User: What surface does this antibody Fv cover on its target, a cytoplasmic protein from Gammaproteobacteria?

Target: MAWELESLSKCLSSNANWNVSIDGDCLSITDEDGLDAYVAISGDQILVETLLFATDTVTDVAALNEQILRTHQFVPLTTVAITAIEGQSYYMAFGALSARSTEDSVLLEVETLFANVPVLLQAYAEYLN

Starting design: VH: QVQLVQSGAEVKKPGSSVKVSCKASGYIFNIFATHWVRQAPGQGLEWMGIISLLSGRIYYNQRFKGRVTITADESTSTAYMELSSLRSEDTAVYYCARQFYNSTRLQYWGQGTLVTVSS VL: DIVMTQTPLSLSVTPGQPASISCRSSQSLPQTRWFSHFHWYLQKPGQSPQLLIYKISNRYSGVPDRFSGSGSGTDFTLKISRVEAEDVGVYYCMQGLQTPYTFGQGTKLEIK

Predicted structure:
Amino acid sequence: MAWELESLSKCLSSNANWNVSIDGDCLSITDEDGLDAYVAISGDQILVETLLFATDTVTDVAALNEQILRTHQFVPLTTVAITAIEGQSYYMAFGALSARSTEDSVLLEVETLFANVPVLLQAYAEYLN
Amino acid sequence: QVQLVQSGAEVKKPGSSVKVSCKASGYIFNIFATHWVRQAPGQGLEWMGIISLLSGRIYYNQRFKGRVTITADESTSTAYMELSSLRSEDTAVYYCARQFYNSTRLQYWGQGTLVTVSS
Amino acid sequence: DIVMTQTPLSLSVTPGQPASISCRSSQSLPQTRWFSHFHWYLQKPGQSPQLLIYKISNRYSGVPDRFSGSGSGTDFTLKISRVEAEDVGVYYCMQGLQTPYTFGQGTKLEIK
Repeated sequence: MAWELESLSKCLSSNANWNVSIDGDCLSITDEDGLDAYVAISGDQILVETLLFATDTVTDVAALNEQILRTHQFVPLTTVAITAIEGQSYYMAFGALSARSTEDSVLLEVETLFANVPVLLQAYAEYLN
Repeated sequence: QVQLVQSGAEVKKPGSSVKVSCKASGYIFNIFATHWVRQAPGQGLEWMGIISLLSGRIYYNQRFKGRVTITADESTSTAYMELSSLRSEDTAVYYCARQFYNSTRLQYWGQGTLVTVSS
Repeated sequence: DIVMTQTPLSLSVTPGQPASISCRSSQSLPQTRWFSHFHWYLQKPGQSPQLLIYKISNRYSGVPDRFSGSGSGTDFTLKISRVEAEDVGVYYCMQGLQTPYTFGQGTKLEIK
């Protein structure tokens, strides 16, 4: 199945708990708790992304990075990375799916990312200033 | 269902203090920020301050010159705002509101607490 | 402090007619897909404020599609395509870019 932005929007809007809108070349999704995520089609991938916090709010970046590397294999379907946005660095939670993923897989990826974000924020809270 | 339930209305004398509570339910309290916003009778909204338990940061509107103290109790899921050295112009409805950590929008609001300052 | 200036401060509209509310910030509010610090709230008579439009143009849950938001930089607009009786109240714009966060003065919408 070839996903397009509009068909992906329709798929994600089937979850009544999410507010989905087209935002330029991506989808903006807000869950029931006010968490924001973005979904984009990028070549052979569907990317589901959200920001966690800026690196400059972290008291010991090297220590947090090591903890992330040692533990993220236990976070289902969601990865943690550092990304740059307009010259500033942020920790990001994201998931990457094949563009051939089924509707159910897309829904599960987004649902799982939303479920993981609070857990990740709590797990990393001791490193925040 | 997300709810912010505030303490009841209060009548205070000038020079005293008031402490308004805001009990949160339906979300994980420590990953959200709690804002305090007030509204004098017939007036607009005035932002007072924010507490984020996730980052440990508290910011105040300097217009209150240190009269505002914002605290939270994780064990009861309750945020507090204390306004000291009360003046008659502090008569207002005081609202708490919720923001997710990296968002700046106030998604849910408490019912408001009327504080009346009169001699 | 960032000053948010709404115009008009009061608006009287015949039911079914459009309405438009402008908000200007005293400094530019940067916008990316990740960051947009401009929001609209509605306070209906006797109620707490409620989120109406977030991140300039996103309708909050339960907000009818007759509401739309637009803008960038310093200039932002809320439009109601067909005003209904339930739309009465005071509309506030808000910036969340930097503390102290600030609201516009409010625009009171009435039915005539």

Expert: It covers several strands, an acidic loop carrying E32 and D33, and a helical face from P118 to A125. Binder residues are marked HC or LC for heavy or light chain, and unmarked ones are the target's. Numbering is sequential along each chain. Every structure and outcome here comes from comparing computed models, with nothing measured.

User: I only have budget for mutants that improve binding. Does HC F32Q with LC T32A/K55S qualify?

Expert: It doesn't; predicted binding drops sharply. In the starting design, HC F32 rests against D33, LC T32 touches E86, and LC K55 forms a salt bridge with D36 and a hydrogen bond to Y38. The mutant cannot be placed reliably, and no single swap can be blamed.

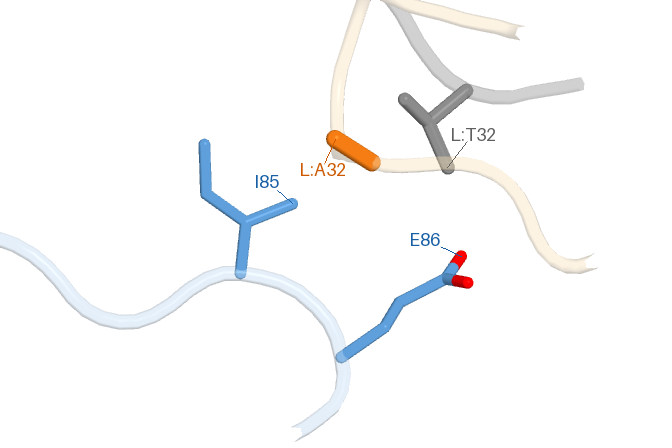
LC T32A near target I85 and E86, with the old side chain gray, the new one orange and target residues blue. Here and below, any dashes link polar atoms that lie close in one sampled model; the text counts only contacts that most of the models share.

User: Up, down or flat: binding after LC Y54D?

Expert: About flat, as modelled, so the starting design stays. The framework tyrosine hydrogen-bonds to N19 and T30, while aspartate makes no lasting contact, suggesting those bonds add little.

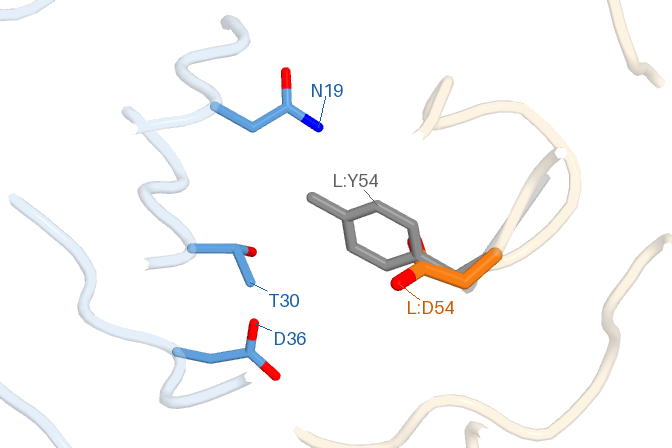
LC Y54D near target N19, T30 and D36.

User: Would HC L54I/N102Y count as affinity maturation?

Expert: No, it erodes predicted affinity badly. HC L54 lies against hydrophobic L121, A125 and L128, and HC N102 hydrogen-bonds to the L51 backbone. Altered branching or a bulky ring might spoil the fit, but the mutant's placement is uncertain.

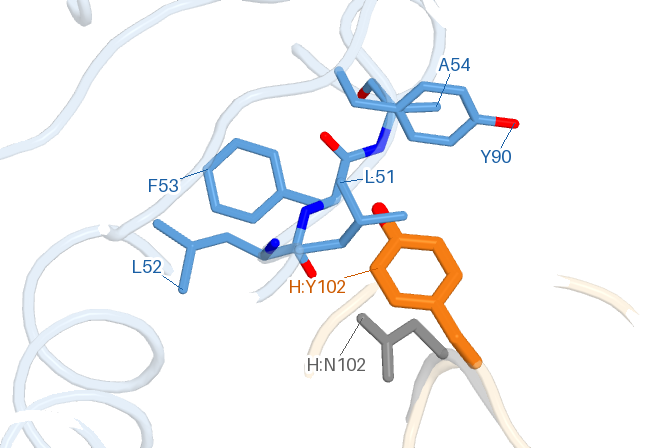
HC N102Y near target L51, F53 and Y90.

User: Does HC R98N with LC K55Y sacrifice binding strength?

Expert: Yes, a great deal of predicted strength. HC R98 only grazes E32 and D33 here, whereas LC K55 pairs with D36, a charge partnership tyrosine cannot offer. That is a plausible cause, though no dependable structure emerges.

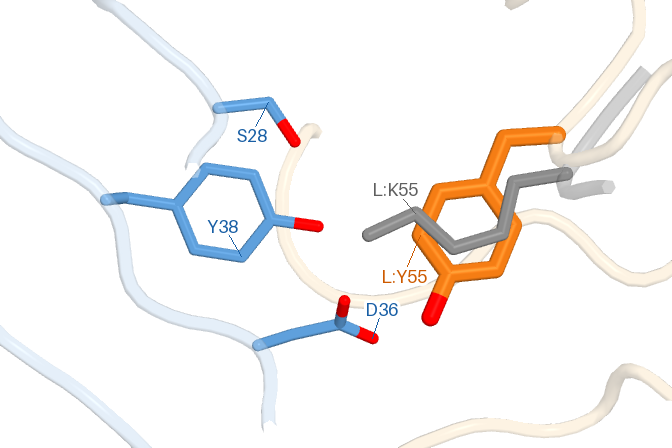
LC K55Y near target S28, D36 and Y38.

User: How does LC R33S fare against the best design so far?

Expert: It is predicted to fare far worse. The arginine lies against C26 and Y38, and its backbone hydrogen-bonds to Y38. Serine is probably too short to cover that surface, though its contacts are unresolved.

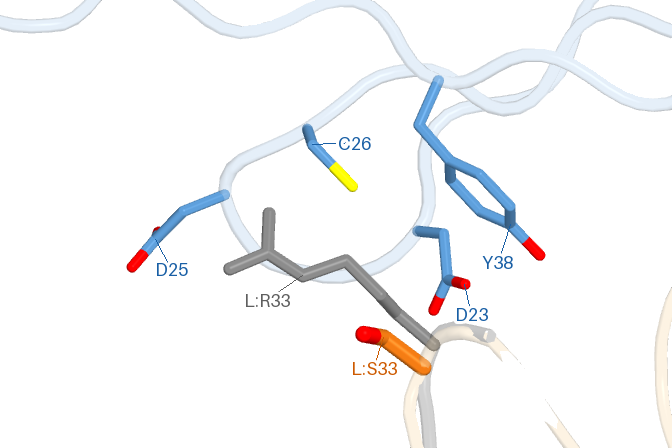
LC R33S near target D23, D25, C26 and Y38.

User: How would HC L54Y/S55Q change engagement with the target?

Expert: It weakens modelled engagement. HC L54 occupies the hydrophobic patch around L121, and HC S55 just brushes L128 and N129. Larger side chains may crowd this edge, but there is no trustworthy pose to check.

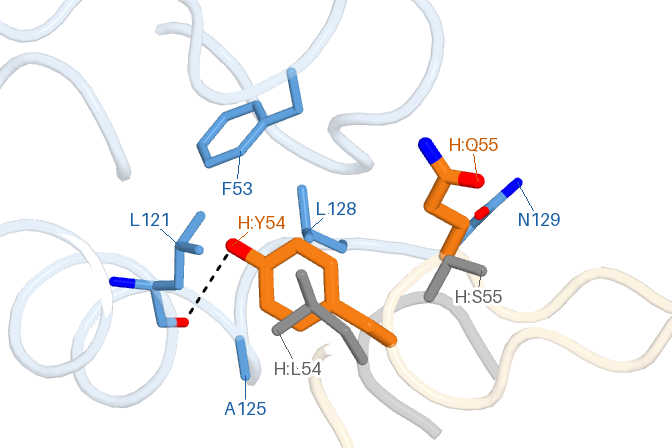
HC L54Y/S55Q near target L121, A125, L128 and N129.

User: Does LC R33D earn a place in my budget?

Expert: It doesn't; predicted binding falls steeply, with no settled pose. Like serine, aspartate probably lacks the reach to cover C26 and Y38. It also brings negative charge near D23 and D25.

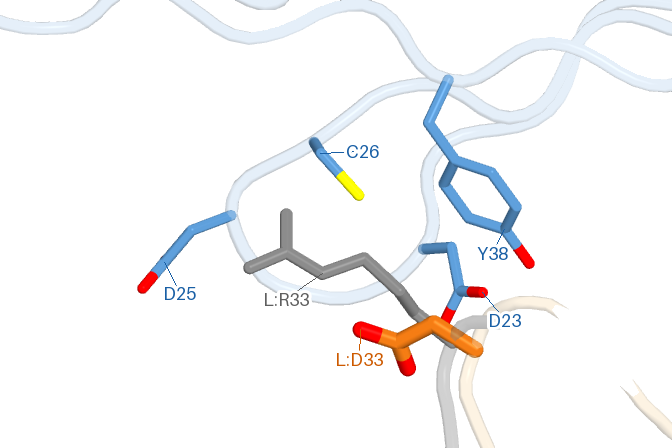
LC R33D near target D23, D25, C26 and Y38.

User: Is binding up, down or flat after HC F100A?

Expert: Up by a wide margin in the prediction, making this the best design so far. Phenylalanine leans on L35, whereas alanine sits against G34. Neighboring HC Y101 leaves F53, meets L35 and gains a backbone-to-backbone hydrogen bond with G34. Removing the ring seems to let CDR-H3 settle against the strand.

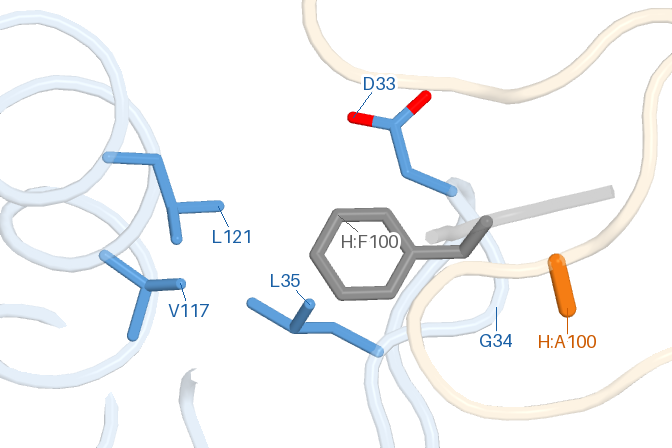
HC F100A near target D33, G34 and L35.

User: Would adding HC R105E mature affinity?

Expert: No, expected affinity erodes severely. The arginine forms a salt bridge with D36 and hydrogen-bonds to the G34 backbone. Glutamate cannot donate that bond and probably repels D36, although the mutant has no reliable placement.

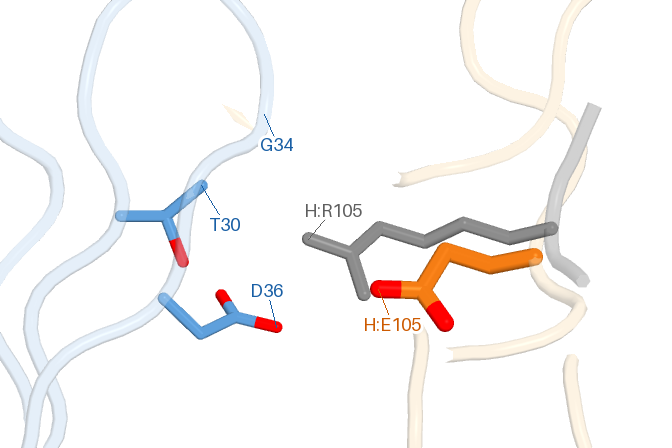
HC R105E near target T30, G34 and D36.

User: Is strength sacrificed by HC R98Y with LC T32A?

Expert: Yes, the predicted loss is large. With HC F100A in place, HC R98 presses against D33, forming a salt bridge and a hydrogen bond to its backbone. Tyrosine keeps only the hydrogen bond, and LC A32 scarcely reaches E86. HC Y101 also loses its bond to G34, so several losses may contribute.

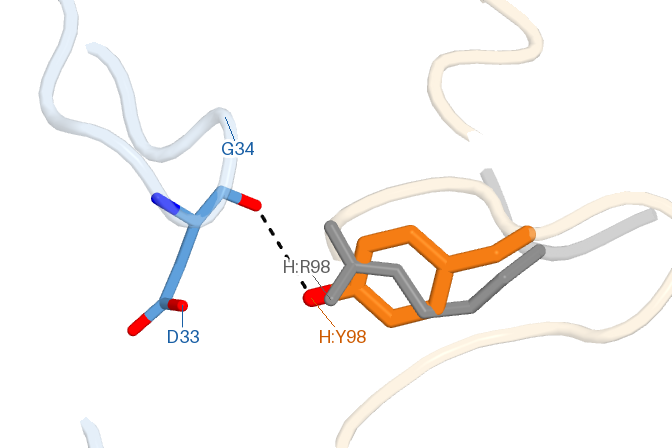
HC R98Y near target D33 and G34.

User: Briefly, how does HC L54M/R57T/R98N compare with the best design so far?

Expert: It fares much worse in the models. Methionine preserves the contacts with L121 and L128, but HC T57 drops the hydrogen bond to the N129 backbone, and HC N98 lets go of D33. The missing arginines are the likelier cause, though neither is tested alone.

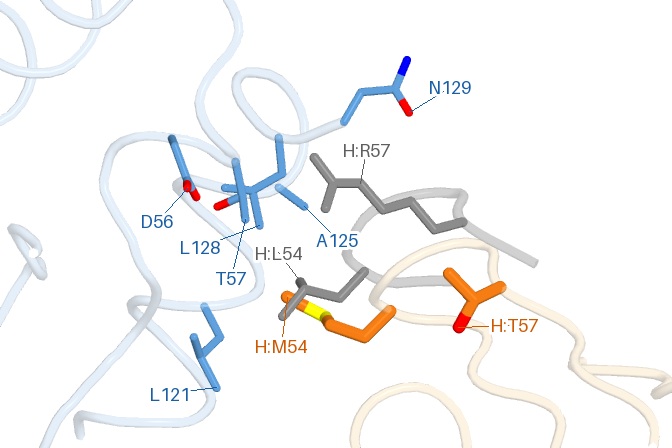
HC L54M/R57T near target L121, L128 and N129.

User: What does HC R98H/Y101I do to engagement?

Expert: It greatly weakens predicted engagement. Histidine fails to hold D33. HC Y101 bonds to the backbones of G34 and L52 and nestles among L35, L52 and L121, while isoleucine retains only L35. Either swap could be responsible.

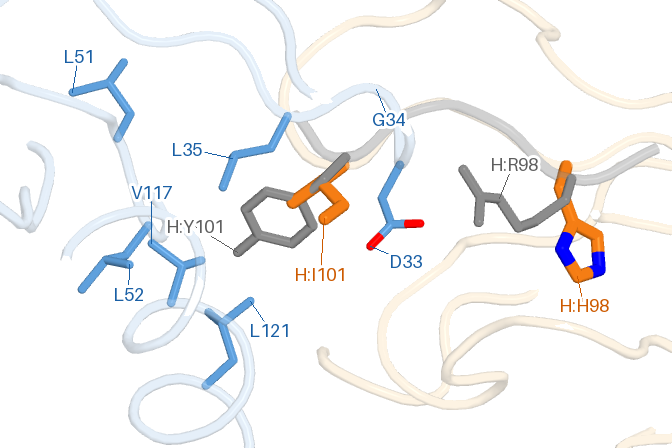
HC R98H/Y101I near target D33, G34, L35, L52 and L121.

User: On the same budget, does HC A33S/Y101L qualify?

Expert: It qualifies; predicted binding goes up, and both swaps carry forward. Leucine gives up tyrosine's bonds to G34 and L52 but keeps L35 and L121, and it forms a backbone-to-backbone hydrogen bond with D33. HC N102 gains contact with L35 while losing its bond to L51, and HC I31 picks up Q122. HC residue 33 has no stable contact before or after, so leucine is the more visible change, but the pairing leaves the credit open.

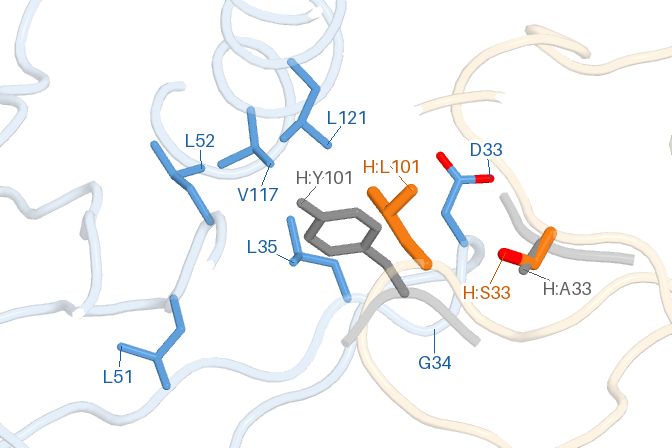
HC A33S/Y101L near target D33, G34, L35 and L121.

User: Up, down or flat for HC I28H/Q107Y?

Expert: Down, as computed. HC residue 28 shifts from Q122 to P118, and HC residue 107 trades a hydrogen bond to the E32 backbone for contact with D33 and G34. HC Y108 takes up a bond to E32, so the contacts do not clearly explain the decline.

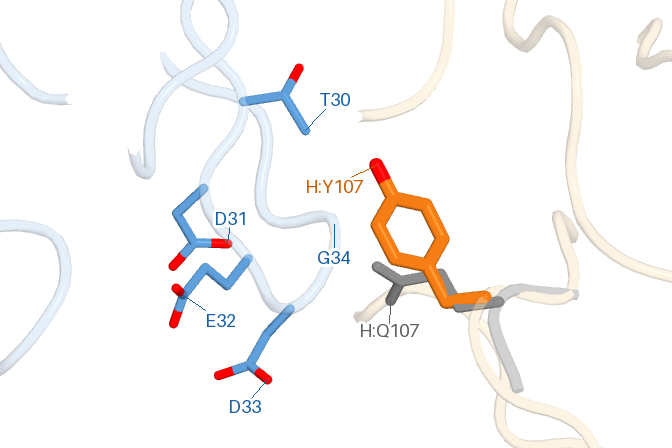
HC Q107Y near target E32, D33 and G34.

User: Would HC S52D/S103G with LC F38L be affinity-maturing?

Expert: Yes, predicted affinity improves, and all three are kept. None of the new residues holds a target contact, and of the old ones only HC S103 skims D36. However, HC N102 gains hydrogen bonds to the G34 and L51 backbones, while HC Q107 loses its bond to E32. The benefit looks indirect, perhaps through glycine's flexibility, but no swap is isolated.

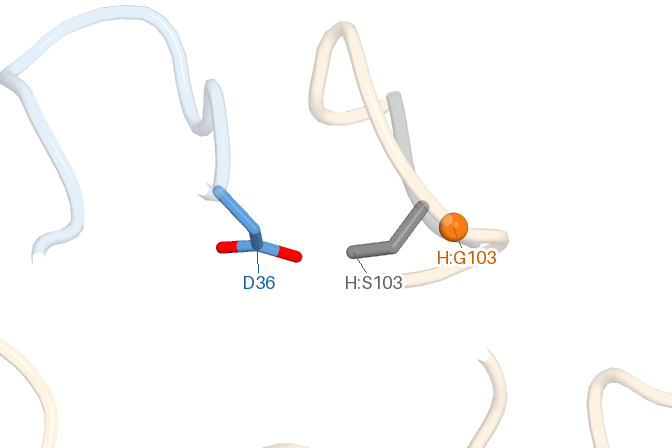
HC S103G near target D36.

User: Which design is best overall, and what does this target want?

Expert: The best carries HC A33S/S52D/F100A/Y101L/S103G and LC F38L. It is predicted to bind far better than the start, with a confidently modelled interface.

Final design: VH: QVQLVQSGAEVKKPGSSVKVSCKASGYIFNIFSTHWVRQAPGQGLEWMGIIDLLSGRIYYNQRFKGRVTITADESTSTAYMELSSLRSEDTAVYYCARQALNGTRLQYWGQGTLVTVSS VL: DIVMTQTPLSLSVTPGQPASISCRSSQSLPQTRWFSHLHWYLQKPGQSPQLLIYKISNRYSGVPDRFSGSGSGTDFTLKISRVEAEDVGVYYCMQGLQTPYTFGQGTKLEIK

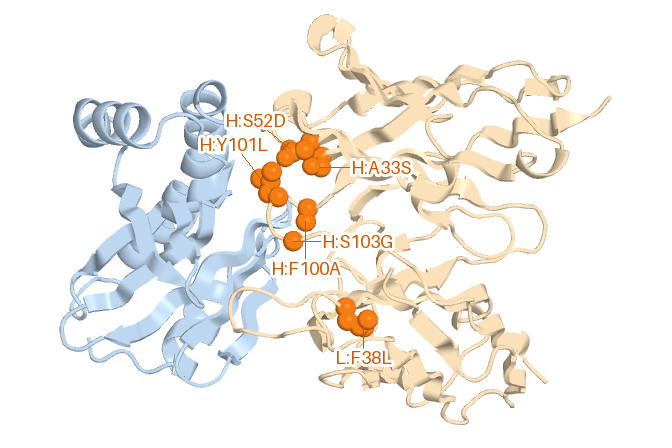
The final complex, with the target pale blue, the binder pale orange and side chains that differ from the start as orange spheres.

The predictions favor a CDR-H3 that fits closely along D33, G34 and L35: small alanine at HC 100, leucine at HC 101 in the combination tried, and asparagine at HC 102 to bond with the target's backbone. They also favor long, positive side chains facing the acidic surface, with HC R105 and LC K55 at D36, and LC R33 forming salt bridges with D23 and D25 in the final model. HC R98 looks worth keeping too, although it changes only alongside other swaps and its D33 contact varies between designs.

Around these, aromatic LC W34 and LC F35 cover L51 and I85, and HC I31 meets the helix, all untested by swaps. Aliphatic HC L54 covers the L121 patch, while LC Y54 appears replaceable. The predictions argue against phenylalanine's bulk at HC 100, short side chains at LC 33 and negative charge at HC 105.